Client: The target is a four-helix bundle copper-binding protein from Bacillales.

Target sequence: MIVRTSNHFNDACLKEEHVNMMLECIRLDRECVDICSFFAQAIGRGTPFISELAKVCVKICESGGNECKKHDHKQCQKCAEACLRCAEECRKLVA

Starting minibinder: NRERAEARFRIQARLHRERDAEFQRIFRRLIRRIAELEARGGSPDEKEAALDRAFDRLDRLPPVEVTDADVERELQ

This is the structural model for those sequences.
Amino acid sequence: MIVRTSNHFNDACLKEEHVNMMLECIRLDRECVDICSFFAQAIGRGTPFISELAKVCVKICESGGNECKKHDHKQCQKCAEACLRCAEECRKLVA
Amino acid sequence: NRERAEARFRIQARLHRERDAEFQRIFRRLIRRIAELEARGGSPDEKEAALDRAFDRLDRLPPVEVTDADVERELQ
Repeated sequence: MIVRTSNHFNDACLKEEHVNMMLECIRLDRECVDICSFFAQAIGRGTPFISELAKVCVKICESGGNECKKHDHKQCQKCAEACLRCAEECRKLVA
Repeated sequence: NRERAEARFRIQARLHRERDAEFQRIFRRLIRRIAELEARGGSPDEKEAALDRAFDRLDRLPPVEVTDADVERELQ
């Protein structure tokens, strides 16, 4: 009884800590998503500022992706991959 | 060419946004479930089950991948 209760509490606490780490990765992923969505819309509207906006997107997505990459969670790694891929695509649009 | 690079980026951004929206939906559902369990004195087993279900759903999210076929369809 005592061991089961203690082990079960520790397991739930560990899983809740994983959710808290994911909160940070979710926030960073959302920042990358928001800037890339804005840039995609600006491209569609014919912005003269493609190179400037691409540079901002690279900065934001690299920063977010590299931070997510530090967390050894499958979902944080997936967020990192998505952010870094967006940065790579934005880099191709820099003049 | 620039037109293809722009098309690829637009598709990438759209797929990433769609994945993020589903990620947020799964996460909001989990947070709501945990709050309900805490309000009624739910057990650690119930919280663990909710966490397991959320992680299972997250594992099913598709990767953000853009193919050459996607780009061709966009340019048509």

Consultant: Nothing here is measured in a lab; every structure and every effect is a computed prediction.

Client: For the first step, does Q12R in the binder do anything to binding?

Consultant: Not really, it's predicted to be neutral. Arginine on the first helix adds a salt bridge to target E89 but sits near the target's positive R85, so attraction and repulsion may cancel. The starting sequence remains the working design.

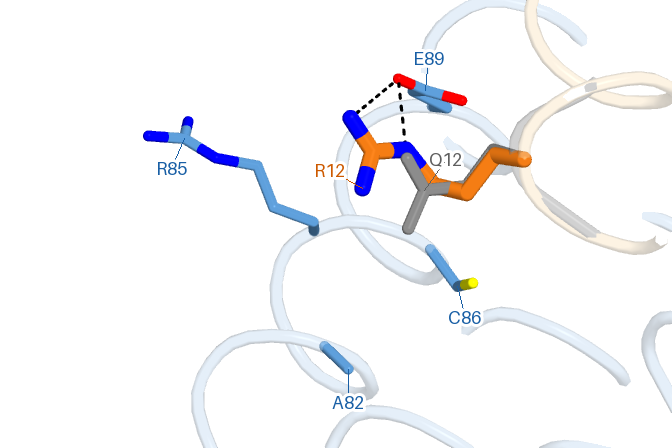
Q12R beside target R85, C86 and E89, with the old side chain gray, the new one orange and target residues blue. Throughout, dashed lines are the polar contacts of just the one model drawn; only those that persist from model to model count as bonds in the text.

Client: Is the D59E version a better binder than the working design?

Consultant: No, it's predicted to be poorer, and is dropped. On the second helix, the longer glutamate keeps aspartate's salt bridge to target K74 but loses the hydrogen bond to Q75, which may explain the cost.

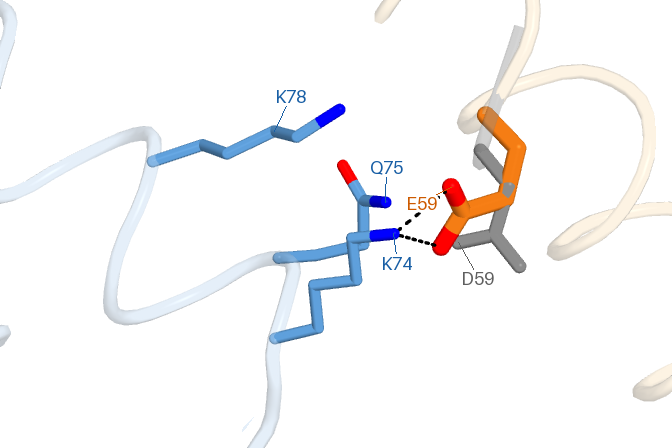
D59E with target K74, Q75 and K78.

Client: What is the expected affinity change for F9Y/R10K/R17S?

Consultant: A decrease, so none is kept. Binder F9 nestles among target C36, F39, I43 and L93, while binder R10 and R17 touch target A40 and V33. A hydroxyl may suit F9's greasy pocket poorly, but the variant cannot be placed reliably and no replacement is isolated.

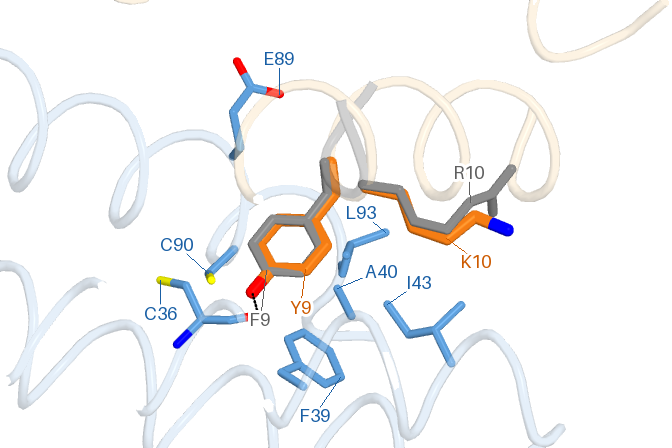
F9Y and R10K with target F39, A40, I43 and L93.

Client: Does A13G affect binding at all?

Consultant: Yes, it greatly weakens predicted binding, so alanine stays. Its methyl rests against target C36, and the variant has no dependable placement. Glycine removes that methyl and may loosen the first helix.

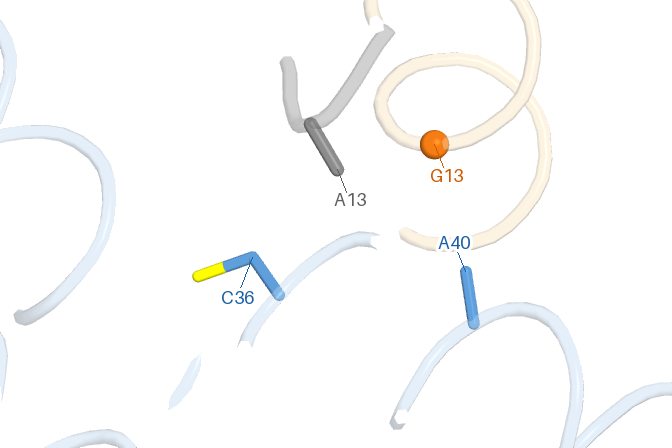
A13G with target C36 and A40.

Client: Does R10Q make a better binder than the working design?

Consultant: Yes, it's predicted to be better, and is carried forward. Glutamine keeps arginine's contact with target A40 and adds a hydrogen bond to that residue's backbone, the likely source of the gain.

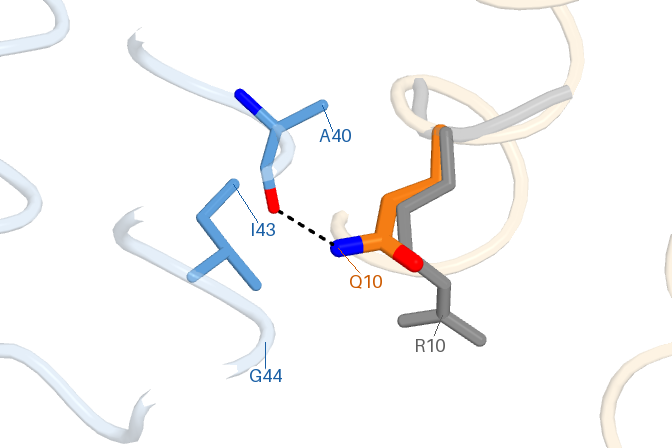
R10Q with target A40, I43 and G44.

Client: What affinity change is expected from Q12R/H16E/I31E?

Consultant: An increase, and all three join the working design. Binder R12 pairs with target E89. Binder H16's hydrogen bond to target D29 and its broad packing give way to a glutamate grazing target V33, while position 31 makes no lasting contact either way. The binder shifts, forming salt bridges from its D45 and K47 to target K15 and E16. That repositioning may help, but no single replacement can be credited.

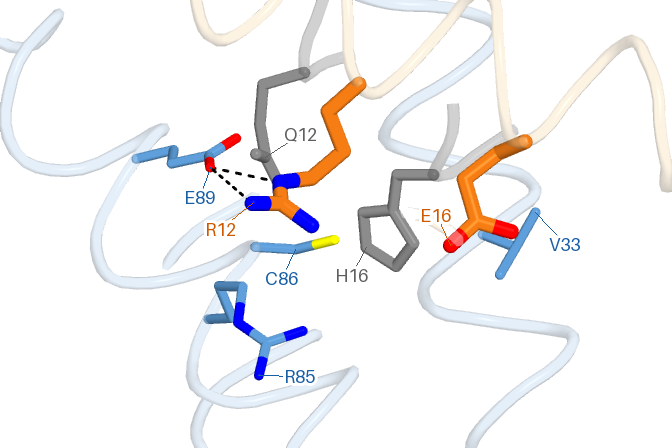
H16E and Q12R with target V33, R85 and E89, the old binder overlaid on the new pose.

Client: Does Q10W/R17W/E48Y do anything to binding?

Consultant: Yes, it sharply weakens predicted binding and is discarded. Binder Q10 hydrogen-bonds to target A40, binder R17 skims the surface nearby, and binder E48 touches target K15. Bulky aromatics may not fit, though the new arrangement is too uncertain to tell.

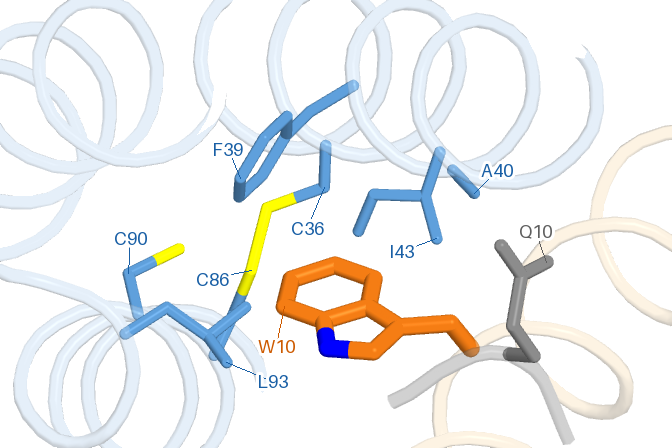
Q10W with target F39, A40 and I43.

Client: Is the D59L version better than the working design?

Consultant: No, it's predicted to be far poorer, so aspartate stays. Its salt bridge, now to target K78, gives way to packing against K74 and Q75. Since glutamate also falls short, both charge and length probably matter.

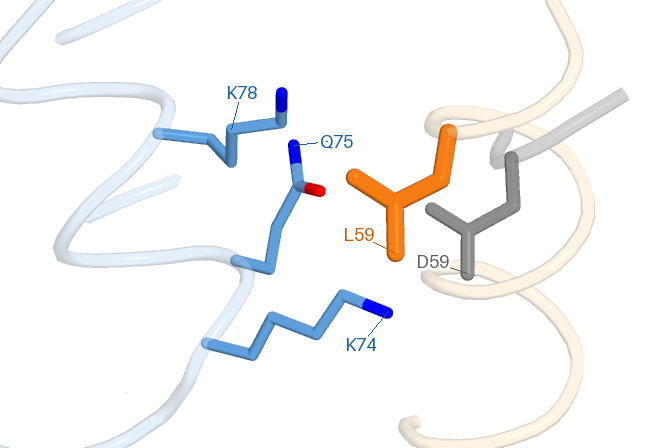
D59L with target K74, Q75 and K78.

Client: How is affinity expected to change with A21P/F55L?

Consultant: It's predicted to increase, and both are kept. Binder position 21 has no stable contact before or after, though proline could bend the first helix. Leucine at 55 keeps target M22 and Q75 but loses I26. Binder A5 and F27 gain contacts with target K92 and R27, suggesting a better overall fit that either replacement could cause.

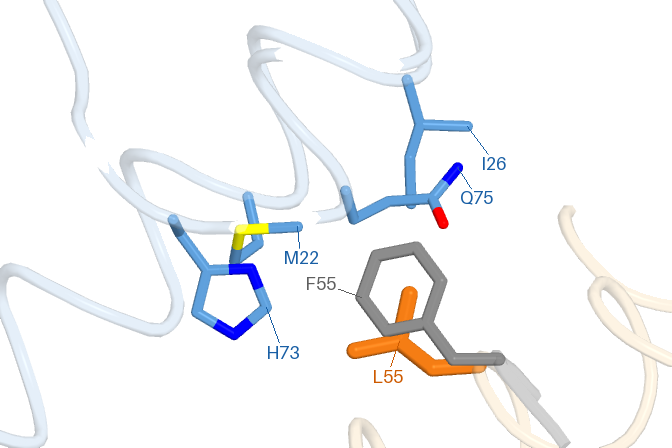
F55L with target M22, I26 and Q75.

Client: Does E16A/F27E/E48S change binding at all?

Consultant: Not really, it's neutral in the predictions and is not adopted. Binder A16 loses target V33, and binder S48 leaves target K15 to brush V19. Glutamate at 27 keeps target I26, loses R27 and forms a salt bridge with R30, despite the target's nearby D29. That bridge may offset the losses.

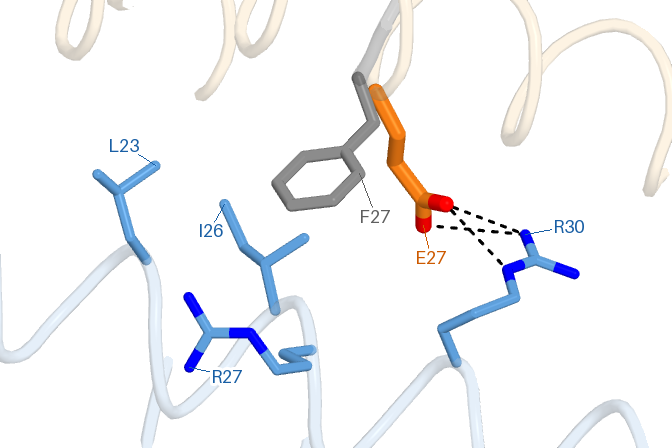
F27E with target I26, R27 and R30.

Client: Is the F27L/R57E version a better binder?

Consultant: No, it's predicted to be much poorer, and is dropped. Leucine touches target I26 and R30 instead of I26 and R27, and binder A5 and R12 lose packing farther along the helix. Binder position 57 has no steady contact in either form, so suspicion leans toward F27L, though this step cannot separate them.

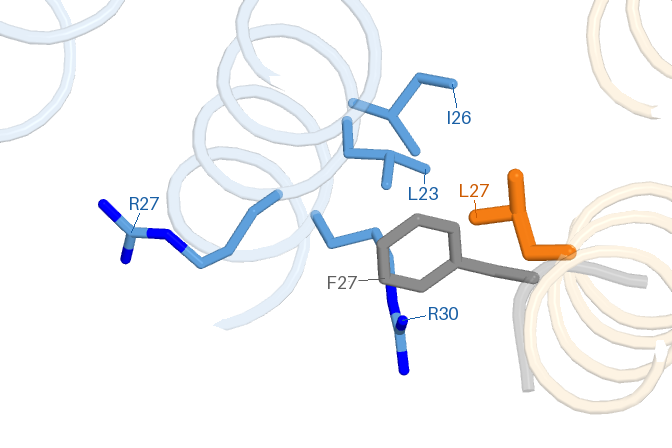
F27L with target I26, R27 and R30.

Client: What is the expected affinity change for A13V/F27I/E38Y?

Consultant: A large decrease, so the working design stands. Valine presses against target S37 and A40, where alanine only grazes C36 and A40. Isoleucine keeps target I26 but loses R27. Tyrosine replaces a repulsion from target E16 with hydrogen bonds to E16 and N20. Any benefit there seems outweighed, perhaps by crowding at binder position 13 or the missing ring at 27.

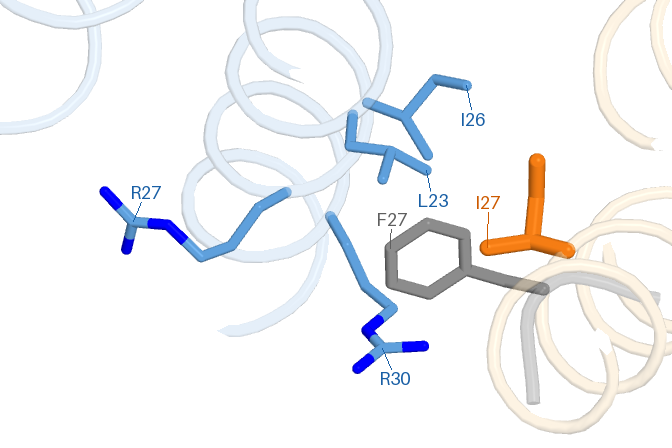
F27I with target I26, R27 and R30.

Client: Does R17S/F23D/K47R do anything to binding?

Consultant: Yes, it greatly weakens modelled binding and is set aside. Serine loses target Q41, and aspartate loses phenylalanine's packing against target I26 and R30. Arginine preserves the salt bridge to target E16 but not the V19 contact. Losing the ring is a plausible cause, though not an isolated one.

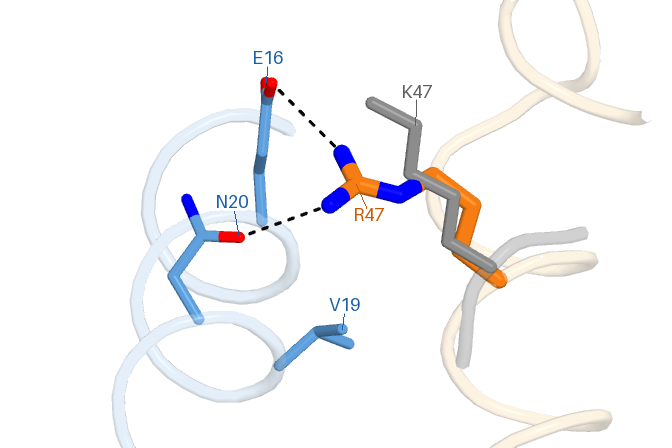
K47R with target E16, V19 and N20.

Client: Is F27L alone better than the working design?

Consultant: No, it's predicted to be far poorer, so phenylalanine stays. Leucine holds target I26 but loses R27, while binder A5 leaves target K92 and binder R12 loses its bridge to target E89. The ring may set how the whole first helix lies, a job glutamate perhaps manages through target R30.

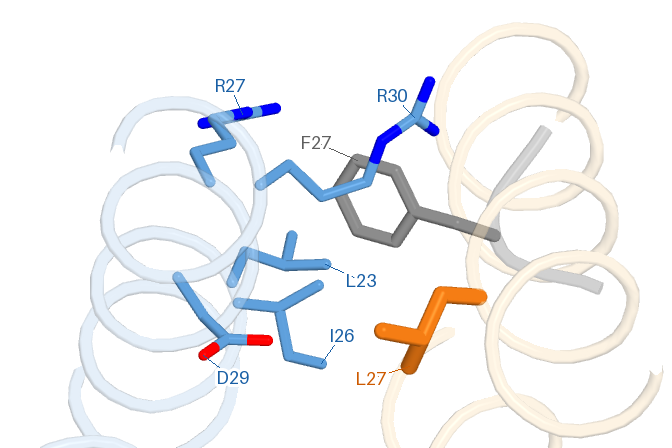
F27L with target L23, I26, R27 and R30.

Client: What should happen to affinity with L30Y/E31D/E48Q?

Consultant: A large predicted decrease, and none is kept. Binder L30 lies against target L23, binder E48 meets target K15, and binder E31 has no steady partner. With no trustworthy structure for the variant, the contacts cannot identify the cause.

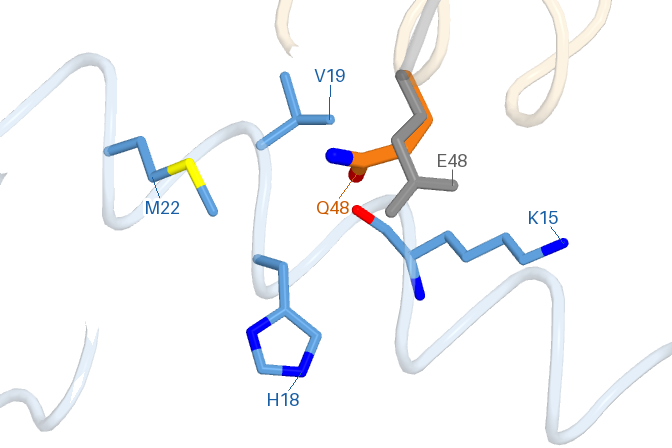
E48Q with target K15, H18 and V19.

Client: Does F27L/A54S affect binding?

Consultant: Yes, it strongly weakens predicted binding and is rejected. Binder position 54 makes no lasting contact as either residue. Leucine again loses target R27, and binder R12's salt bridge breaks, so F27L probably accounts for the result.

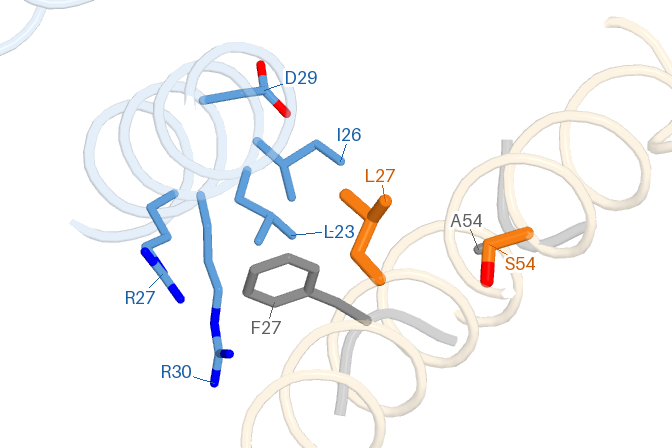
F27L/A54S with target I26, R27 and R30.

Client: Is the E38R/L51W version a better binder?

Consultant: No, it's predicted to be poorer, and is left out. Arginine turns repulsion from target E16 into a salt bridge and hydrogen-bonds to N20. Tryptophan covers target M22, L23 and I26 in place of leucine's V19 and M22. These contacts look favorable and don't explain the decline, though binder F27 does lose target R27.

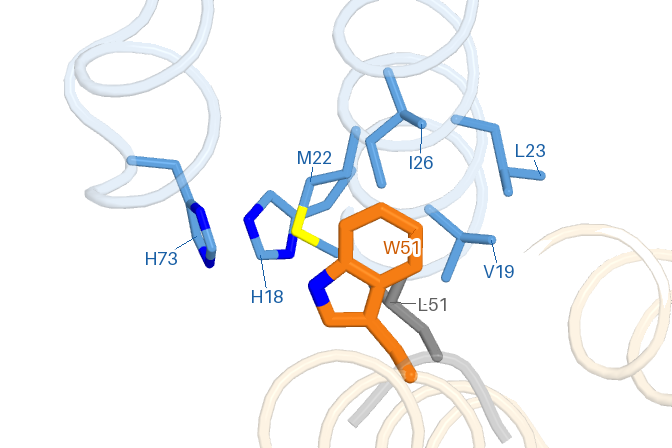
L51W with target V19, M22, L23 and I26.

Client: What is the expected affinity change for E48M?

Consultant: None to speak of, so glutamate stays. Methionine keeps target K15 and adds H18 and V19, but binder R17 and K47 lose packing, possibly cancelling the gain.

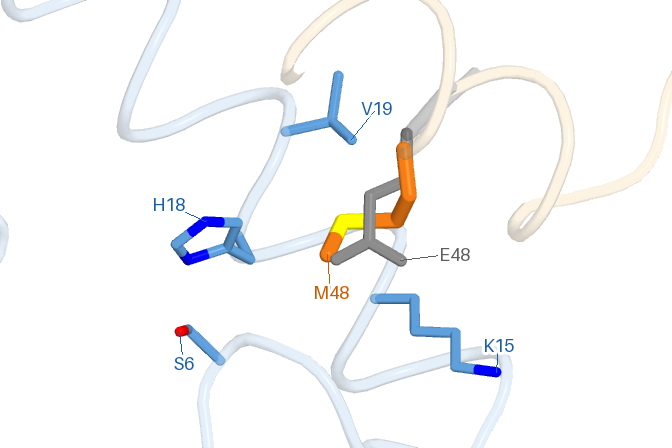
E48M with target K15, H18 and V19.

Client: Does I34H/L55I do anything to binding?

Consultant: Not really, it's predicted to be neutral, and the working design is unchanged. Histidine touches target L23 as isoleucine does. Binder position 55 keeps target Q75 but loses M22, perhaps balanced by binder L58 reaching target I26.

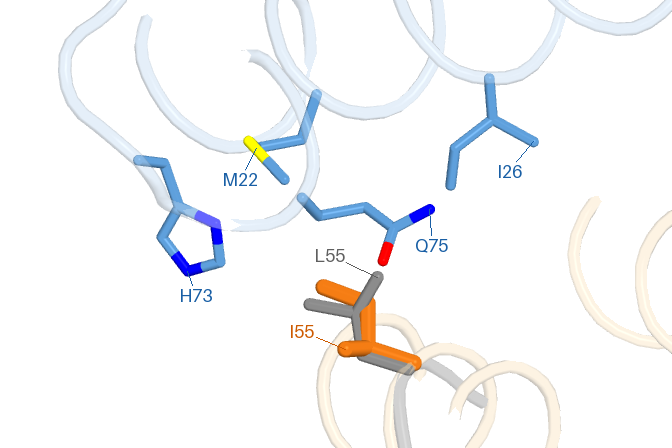
L55I with target M22, I26 and Q75.

Client: Which design is best overall?

Consultant: The one carrying R10Q/Q12R/H16E/A21P/I31E/F55L. It's predicted to bind far better than the start, with a confidently modelled interface.

Final sequence: NRERAEARFQIRARLERERDPEFQRIFRRLERRIAELEARGGSPDEKEAALDRALDRLDRLPPVEVTDADVERELQ

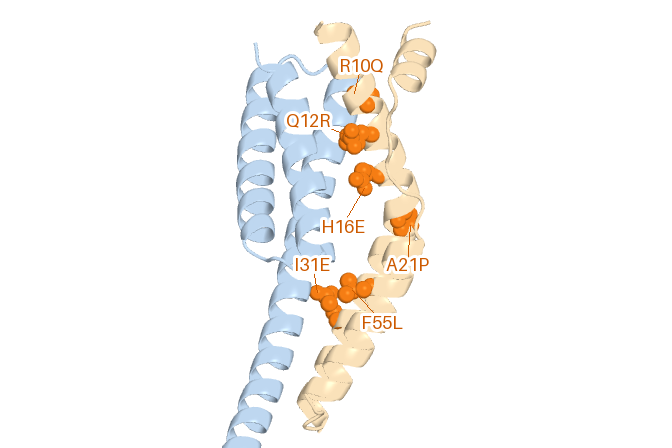
The whole final complex, with the target pale blue, the binder pale orange and side chains that differ from the start as orange spheres.

Client: What does this target want from a binder?

Consultant: The predictions favor a hydrophobic stripe along the binder's first helix: F9 in the pocket around target F39, I43 and L93, binder F23 and F27 over target I26, and binder L30 against target L23. The evidence is firmest for F27, where leucine is no substitute, although glutamate is tolerated alongside other replacements. On the second helix, leucines at 51 and 55 cover target M22.

Around that stripe, they favor polar side chains of suitable reach: glutamine at 10 for the backbone of target A40, and aspartate at 59 for target K78. Binder R12, D45 and K47 complement target E89, K15 and E16, though none is shown to help alone. Binder positions 34 and 48 allow some variation.

The predictions argue against glycine at 13, aliphatic residues at 27, and glutamate or leucine at 59. Combinations that add bulky aromatics or remove F23 also fare poorly, with blame less certain. Extra local contacts are not enough to raise predicted affinity, and they often come with losses elsewhere along the helices.